# A nanobody against an Enterococcus single-stranded DNA-binding protein

The surface covered by this nanobody was mainly a helical face of a single-stranded DNA-binding protein from Enterococcus, together with a neighboring loop. It mixed aromatic and aliphatic side chains with polar and charged ones. Every structure and outcome here came from computation, and no affinity was measured.

Target sequence: LWFNQYCNLRETTYMRRADLFYQLINELDNLLVNDEFMISDMFKGFVWKKVSKADRLWLGREFLNKVKNNEVKNIKIMEKTSSNKQMYKKI

Starting nanobody: QVQLQESGGGLVQAGGSLRLSCAASGRSISTYWMGWFRQAPGKEREFVATIHRGGLYTYYTDSVKGRFTISRDNAKNTVYLQMNSLKPDDTAVYYCAAVENYSASSPYPEGVDYWGQGTQVTVSS

Predicted complex (target, then binder):
């Protein structure tokens, strides 16, 4: 009991940012070609508002970098919104 | 339900290349994230690479980045690992893996839903 709980807590805490990233990648499957989005669109609202500012910034940088490096494919970087949010397009 | 069978392993000199294949049967792999793990003698099975179910994303462990390429052909129900610039440290049994719901736990063996039987890769100096 303790061992399983301890392992889950360490694993969850250590890798929780990775779960945000994988959830984002999996949600891309639901987009149609030419759909435009920002990262917050890819999460349920009640989930996104619980994500810390630090994790939101990390996720934004991580996703952008991986799109730029062609590690995430079929995504075009678009102009930022008037509120300075990075936009993307499924291609 | 899905059965995975690796092939393409063998003995190769350092600096050489091999291409591993993983043929799946029983079910289509189109809904799975696919991946490769490896296990050297006396070591734990470790993550090598993964590819998103639609091929939109690939991720590699640091020691193989730039040398290995994972790919998939869902029409042939097959996943590949192209291994270039092989080093003796790459010597291991390589296992194909399938994951239904990829998460932060999936790069660990306990997070894998289906395993292949393994294929031996031996890199000599």
């Amino acid at each position: 009991l303790w061992f399983n709980q301890y392992c889950n807590l360490r694993e969850t805490t250590y890798m929780r940012r990775a779960d945000l990233f994988y959830q984002l990648i999996n949600e891309l499957d639901n987009l149609l070609v030419n759909d435009e989005f920002m990262i917050s669109d890819m999460f349920k609202g009640f989930v996104w508002k619980k994500v810390s500012k630090a994790d939101r910034l990390w996720l934004g940088r991580e996703f952008l970098n991986k799109v730029k490096n062609n590690e995430v494919k079929n995504i075009k970087i678009m102009e930022k919104t008037s509120s300075n949010k990075q936009m993307y397009k499924k291609i | 339900q899905v059965q995975l069978q690796e092939s393409g392993g063998g003995l190769v000199q350092a600096g050489g290349s091999l291409r591993l294949s993983c043929a799946a049967s029983g079910r289509s792999i189109s809904t799975y994230w696919m991946g490769w793990f490896r296990q050297a003698p006396g070591k734990e099975r470790e993550f090598v690479a993964t590819i998103h179910r639609g091929g939109l994303y690939t991720y590699y462990t640091d020691s193989v980045k730039g040398r290995f390429t994972i790919s998939r052909d869902n029409a042939k129900n097959t996943v590949y690992l192209q291994m270039n610039s092989l080093k003796p440290d790459d010597t291991a049994v390589y296992y194909c893996a399938a994951v239904e719901n990829y998460s932060a736990s999936s790069p660990y063996p306990e997070g894998v839903d289906y395993w292949g039987q393994g294929t031996q890769v031996t890199v000599s100096s």

Numbering runs sequentially along each chain, not by an antibody scheme. At the start, the binder's Trp33 in CDR1 lay against the target's Tyr22, Ile25 and Asn26. CDR2 reached the target's Asp29 and the loop around Lys73, while CDR3 met its Asp19 and Tyr22. Each round mutated the working design, the best binder so far, and was judged against it.

## CDR3 and the target's Tyr22

Round 1 changed tyrosine 102 to phenylalanine, at a CDR3 site resting on the target's Tyr22. The variant was predicted to perform worse than the starting design and was dropped. No reliable complex emerged, so the contacts offered no explanation.

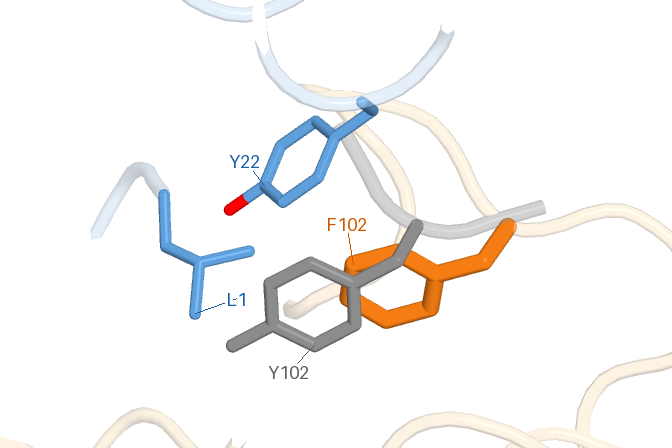
Tyrosine 102 to phenylalanine is shown with the target's Leu1 and Tyr22, the old side chain in gray, the new in orange and target residues in blue. These views use one predicted model apiece and draw its polar contacts as dashes; some don't hold up in repeat predictions, and the text doesn't count them.

Round 2 combined tyrosine 102 to phenylalanine with valine 99 to isoleucine and proline 107 to tyrosine, all in CDR3. Val99 had no steady contact, and Pro107 only grazed the target's Tyr22. Predicted affinity improved, and all three mutations entered the working design. In a shifted pose, Tyr107 lay against Tyr22 and hydrogen-bonded to it, while Phe102 kept its packing and added a backbone hydrogen bond to the target's Asn26. Ile99 stayed out of contact. Since phenylalanine alone had not helped, the gain presumably depended on one or both companions.

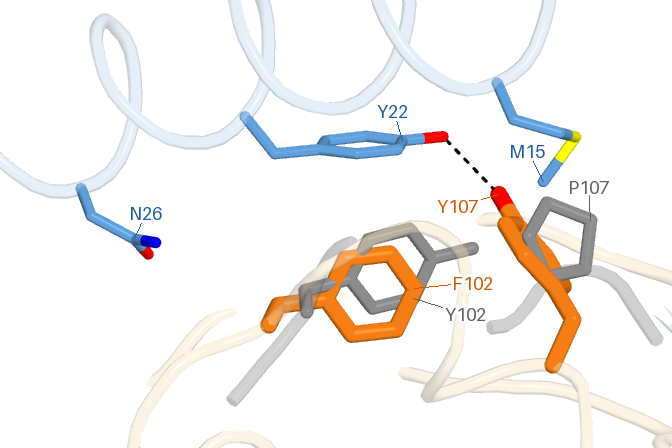
Tyrosine 102 to phenylalanine and proline 107 to tyrosine are shown with the target's Met15, Tyr22 and Asn26.

## CDR2 and CDR3 on either side of the site

Round 3 changed tyrosine 57 to lysine in CDR2. The tyrosine touched the target's Ile25, Glu71, Val72 and Lys73 and hydrogen-bonded to the Lys73 backbone. The mutation was predicted to disfavor binding strongly and was discarded. No dependable pose was found; a flexible, charged chain probably could not replace a broad ring on this partly nonpolar surface.

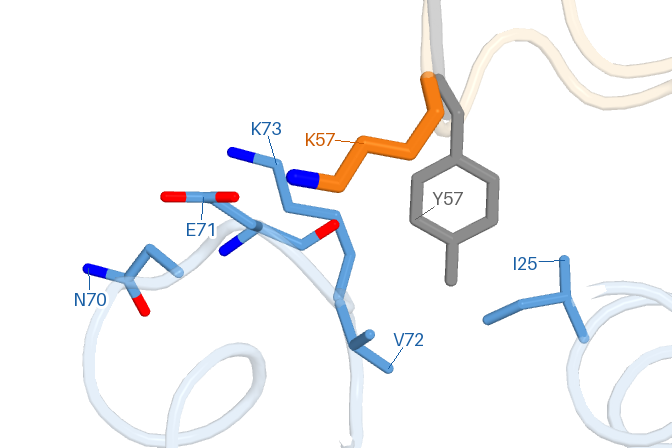
Tyrosine 57 to lysine, overlaid on the earlier pose, is shown with the target's Ile25, Asn70, Glu71, Val72 and Lys73.

Round 4 took tyrosine 57 to proline, tyrosine 107 to asparagine and tyrosine 108 to asparagine. The first two met the target's loop and Tyr22 respectively, and Tyr108 lay against its Trp2 and Tyr6. The computed verdict was very unfavorable, and the working design stood. The variant could not be placed with confidence, plausibly because so much aromatic surface vanished at once.

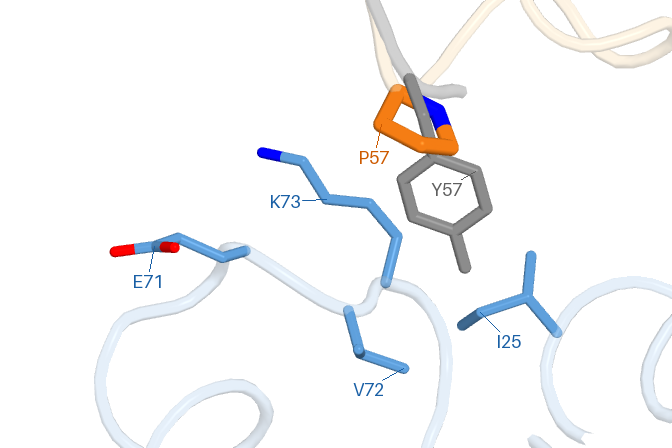
Tyrosine 57 to proline, overlaid on the earlier pose, is shown with the target's Ile25, Glu71, Val72 and Lys73.

Round 5 changed histidine 52 to glycine, tyrosine 107 to tryptophan and glutamate 110 to arginine. His52 in CDR2 hydrogen-bonded to the target's Asp29, Tyr107 to its Tyr22, and Glu110 touched its Trp2. This binder was expected to bind less avidly and was set aside. The pose moved: Gly52 scarcely reached Asp29, Trp107 met Tyr22 without a hydrogen bond, and Arg110 had no steady partner. The missing bonds may have mattered, although Trp33 gained one to Asp29.

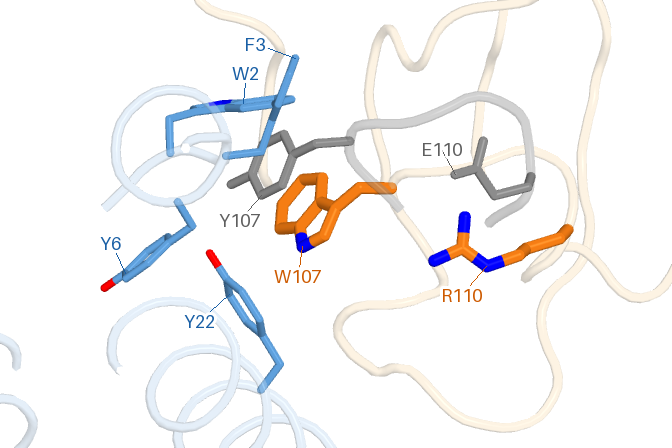
Tyrosine 107 to tryptophan and glutamate 110 to arginine are shown with the target's Trp2, Phe3, Tyr6 and Tyr22.

## Binder position 102 and the helical face

Round 6 changed phenylalanine 102 to leucine, serine 103 to glutamine and alanine 104 to tyrosine. Phe102 met the target's Tyr22 and Asn26, and Ser103 brushed its Asp19 and Tyr22. Ala104 touched the target's Met15, with backbone hydrogen bonds to Tyr6 and Asp19. The variant was predicted to perform far worse and was not kept. It lacked a credible pose, perhaps through loss of the ring at 102 or crowding at 104.

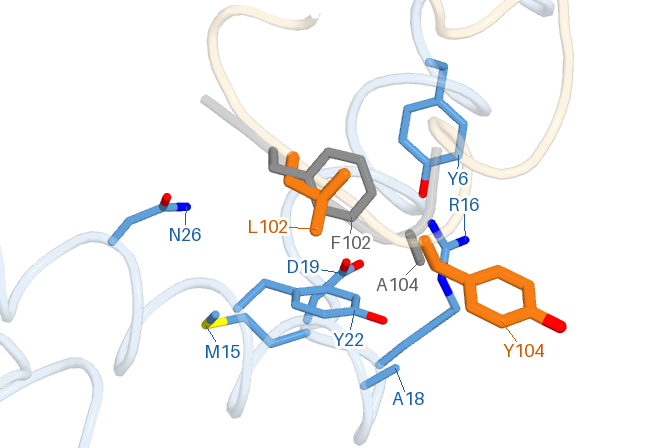
Alanine 104 to tyrosine and phenylalanine 102 to leucine are shown with the target's Tyr6, Met15, Arg16, Ala18, Asp19, Tyr22 and Asn26.

Round 7 changed only phenylalanine 102 to histidine, again beside the target's Tyr22. Predicted affinity worsened sharply, and phenylalanine stayed. The model settled on no convincing complex, suggesting that a smaller, more polar ring was a poor partner for Tyr22.

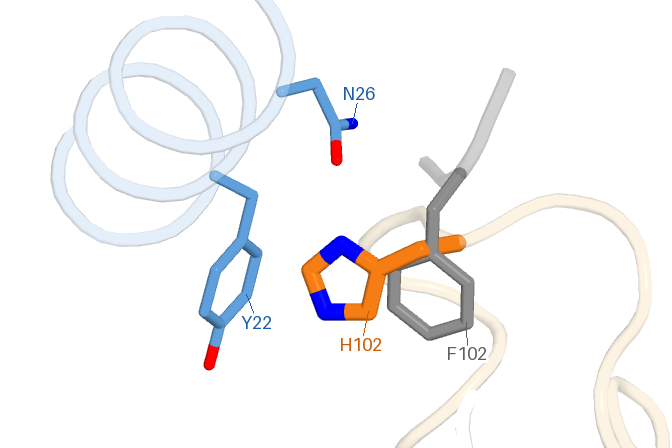
Phenylalanine 102 to histidine is shown with the target's Tyr22 and Asn26.

Round 8 combined tryptophan 33 to threonine, phenylalanine 102 to isoleucine and tyrosine 107 to isoleucine. Trp33 had covered the target's Ile25 and hydrogen-bonded to Asn26, while the other rings met Tyr22. The set was computed to disfavor binding heavily and was rejected. In the altered pose Thr33 lost steady contact, Ile102 kept Tyr22 but not the Asn26 bond, and Ile107 only skimmed the target's Tyr14. Short, branched side chains apparently could not cover what the rings had.

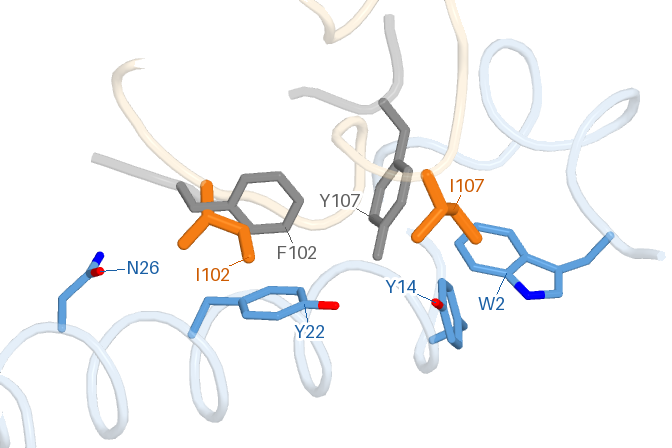
Phenylalanine 102 to isoleucine and tyrosine 107 to isoleucine are shown with the target's Trp2, Tyr14, Tyr22 and Asn26.

## From the target's loop to Asp29 and Tyr22

Round 9 changed arginine 53 to tyrosine, tyrosine 57 to leucine and alanine 104 to tryptophan. Arg53 in CDR2 formed a salt bridge with the target's Asp29, Tyr57 lay along its loop, and Ala104 sat against its Met15. The predicted verdict was strongly unfavorable, so nothing carried forward. No trustworthy pose resulted. Lost charge pairing, lost ring surface and added bulk were all possible causes.

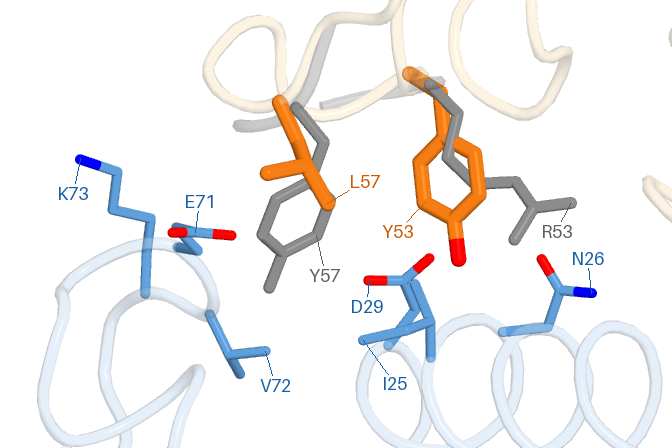
Tyrosine 57 to leucine and arginine 53 to tyrosine, overlaid on the earlier pose, are shown with the target's Ile25, Asn26, Asp29, Glu71, Val72 and Lys73.

Round 10 changed leucine 56 to methionine, at a CDR2 site touching the target's Lys73. The binder was expected to bind much more avidly and became the working design. Met56 reached the target's Leu28 and Val72, and its backbone hydrogen-bonded to that of Lys73. The longer, unbranched side chain probably fitted between helix and loop better than leucine. Nearby, the binder's Tyr57 gave up Ile25 and Lys73 and gained the target's Phe21.

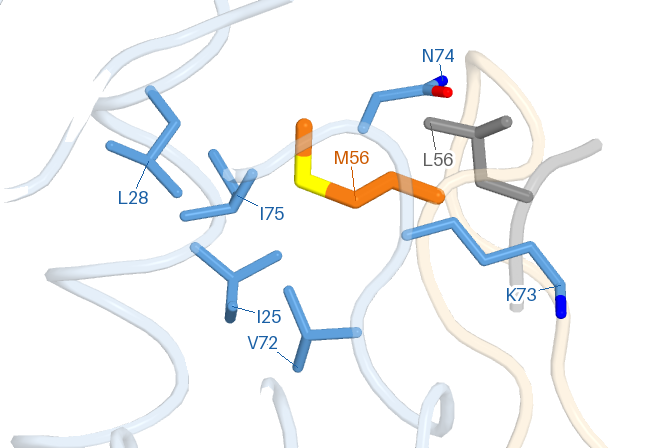
Leucine 56 to methionine is shown with the target's Ile25, Leu28, Val72, Lys73, Asn74 and Ile75.

Round 11 took phenylalanine 102 to leucine on its own, where the ring still rested on the target's Tyr22. The variant was predicted to perform far worse and was dropped. Its placement was uncertain. Leucine kept the nonpolar character, so the ring's size and flatness were probably what counted.

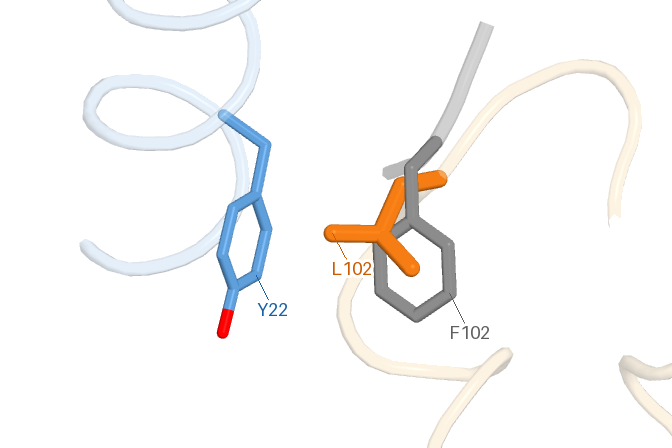
Phenylalanine 102 to leucine is shown with the target's Tyr22.

Round 12 changed tryptophan 33 to leucine, arginine 53 to histidine and methionine 56 to leucine. Trp33 met the target's Tyr22, Ile25 and Asn26, Arg53 its Asn26 and Asp29, and Met56 its Leu28, Val72 and Lys73. Computed affinity fell steeply, and the working design stood. No reliable complex formed. Undoing round 10 likely contributed, though the other mutations could have too.

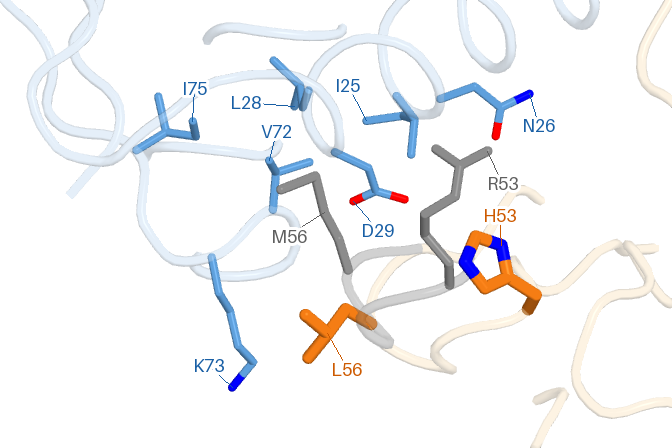
Methionine 56 to leucine and arginine 53 to histidine are shown with the target's Ile25, Asn26, Leu28, Asp29, Val72, Lys73 and Ile75.

Round 13 combined arginine 53 to tyrosine, serine 105 to aspartate and tyrosine 108 to histidine. Arg53 paired with the target's Asp29, Ser105 grazed its Met15 and Asp19, and Tyr108 touched its Trp2, Phe3 and Met15. Together they were predicted to disfavor binding strongly and were discarded. The pose was unresolved, but removing a salt bridge and placing an acid near Asp19 could both have hurt.

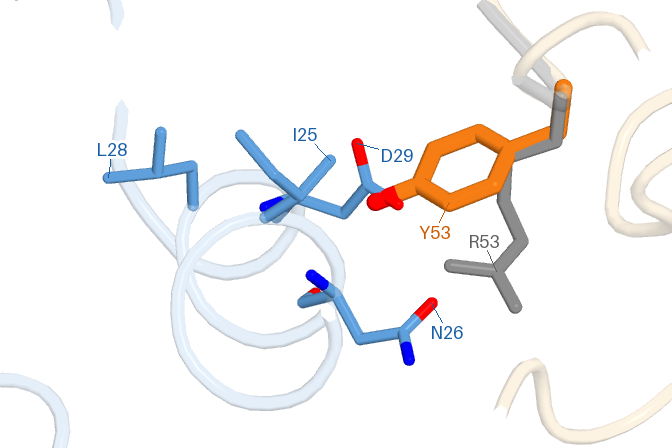
Arginine 53 to tyrosine, overlaid on the earlier pose, is shown with the target's Ile25, Asn26, Leu28 and Asp29.

## Along CDR3 and its neighbors

Round 14 changed tyrosine 107 to arginine, proline 109 to leucine and glutamate 110 to arginine. Tyr107 met the target's Tyr14 and Tyr22, Pro109 had no steady contact, and Glu110 touched the target's Trp2. The modelled verdict was unfavorable, and the set was not adopted. Arg107 touched and hydrogen-bonded to Tyr14 but left Tyr22, while Leu109 and Arg110 held nothing steadily. The binder's Trp33 and Tyr57 also lost Tyr22, which may explain the decline.

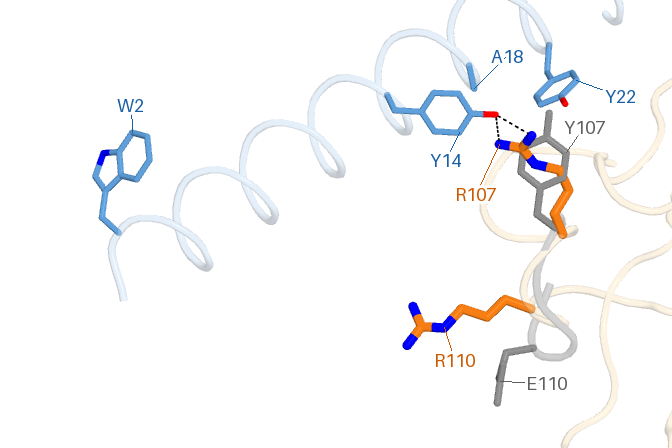
Tyrosine 107 to arginine and glutamate 110 to arginine are shown with the target's Trp2, Tyr14, Ala18 and Tyr22.

Round 15 changed tryptophan 33 to valine, phenylalanine 102 to tyrosine and alanine 104 to tryptophan. Trp33 and Phe102 both met the target's Tyr22 and Asn26, and Ala104 touched its Met15 and bonded to Asp19 through the backbone. The binder was expected to bind much less avidly and was rejected. In a displaced pose, Tyr102 kept phenylalanine's contacts and added the target's Ile25, but Val33 lost its hold. Trp104 reached the target's Trp2, Tyr6 and Tyr22 without the Asp19 bond. Positions 33 and 104 were thus the likelier causes.

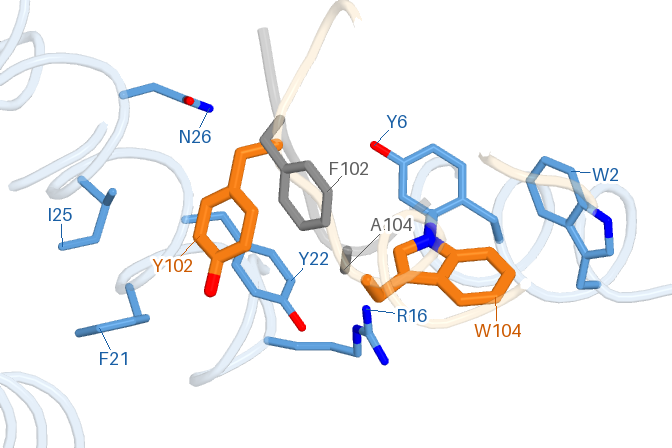
Alanine 104 to tryptophan and phenylalanine 102 to tyrosine are shown with the target's Trp2, Tyr6, Arg16, Phe21, Tyr22, Ile25 and Asn26.

Round 16 changed glutamate 100 to lysine, asparagine 101 to aspartate and serine 103 to arginine. Glu100 had no steady contact, Asn101 touched the target's Asn26, and Ser103 brushed its Asp19 and Tyr22. The variant was predicted to perform better and became the working design. The contacts were essentially unchanged and did not explain the gain, although a positive charge near Asp19 may have helped.

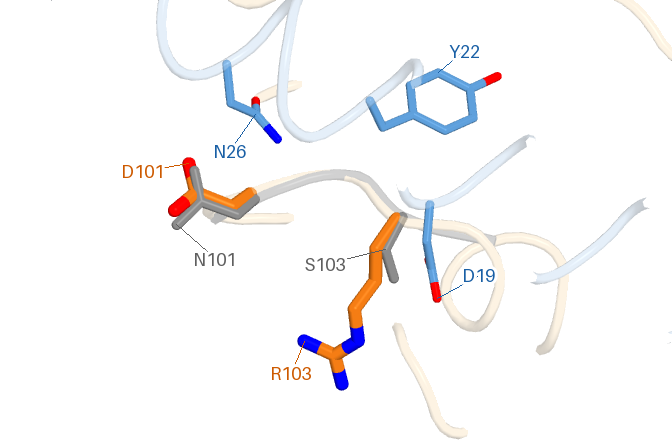
Serine 103 to arginine and asparagine 101 to aspartate are shown with the target's Asp19, Tyr22 and Asn26.

Round 17 took lysine 100 to tyrosine, aspartate 101 to valine and arginine 103 to serine. Of these, only Asp101 had a firm contact, with the target's Asn26. Predicted affinity dropped greatly, and the charged residues stayed. No convincing pose remained, hinting that these lightly engaged positions influenced loop shape or electrostatics.

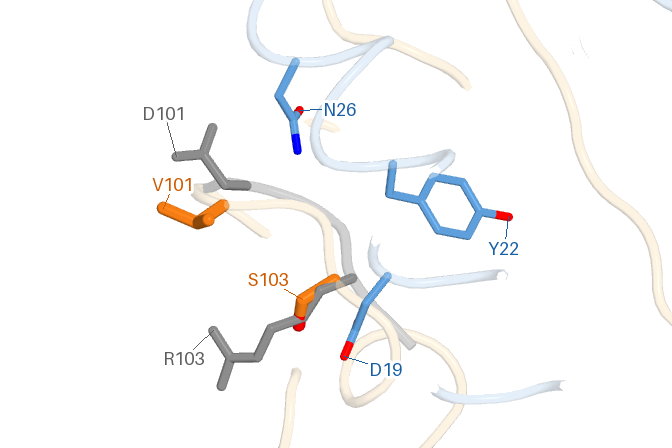
Arginine 103 to serine and aspartate 101 to valine, overlaid on the earlier pose, are shown with the target's Asp19, Tyr22 and Asn26.

Round 18 changed tyrosine 57 to phenylalanine, aspartate 101 to asparagine and tyrosine 107 to lysine. Tyr57 lay against the target's Phe21, Tyr22, Lys66 and Val72, Asp101 touched its Asn26, and Tyr107 bonded to its Tyr22. The combination was computed to disfavor binding and was dropped. Each replacement kept its predecessor's contacts, while the binder's Trp33 lost Tyr22 and Arg53 gained a hydrogen bond to Asn26. These small differences gave no clear explanation.

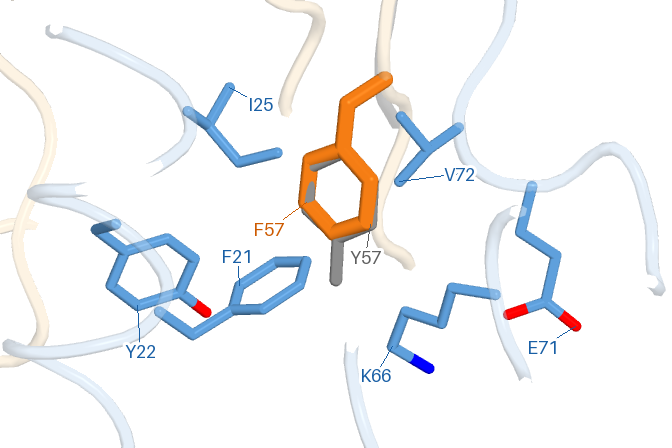
Tyrosine 57 to phenylalanine is shown with the target's Phe21, Tyr22, Ile25, Lys66, Glu71 and Val72.

## The interface as a whole

The best design came from round 16, carrying Met56, Ile99, Lys100, Asp101, Phe102, Arg103 and Tyr107. Its interface was modelled with confidence, and it was predicted to bind far better than the starting nanobody.

Final sequence: QVQLQESGGGLVQAGGSLRLSCAASGRSISTYWMGWFRQAPGKEREFVATIHRGGMYTYYTDSVKGRFTISRDNAKNTVYLQMNSLKPDDTAVYYCAAIKDFRASSYYPEGVDYWGQGTQVTVSS

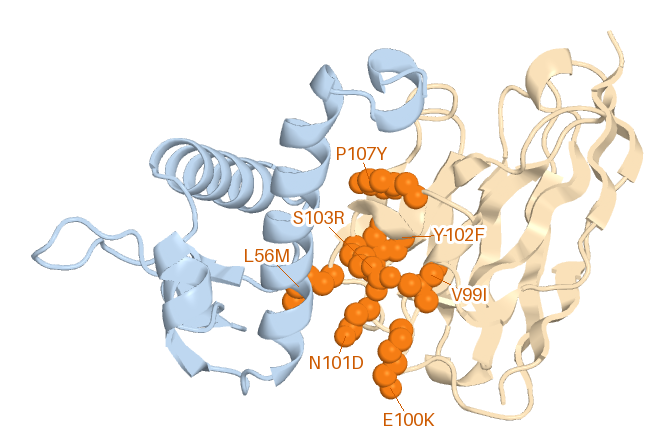
The final complex is shown with the target in pale blue, the binder in pale orange and side chains that differ from the start as orange spheres.

The predictions favored surrounding the target's Tyr22 with aromatic rings: the binder's Trp33, Tyr57, Phe102 and Tyr107, with Tyr108 against the target's Met15. They favored methionine at binder position 56, reaching the target's Leu28 and Val72, and His52 and Arg53 as polar partners for its Asp29. A small Ala104 kept a backbone bond to the target's Asp19, and Lys100, Asp101 and Arg103 were favored as a set.

Single mutations argued against lysine at 57 and against leucine or histidine at 102. Combined mutations suggested, less directly, avoiding smaller residues at 33, loss of the arginine at 53, bulky rings at 104 and replacement of the tyrosine at 107.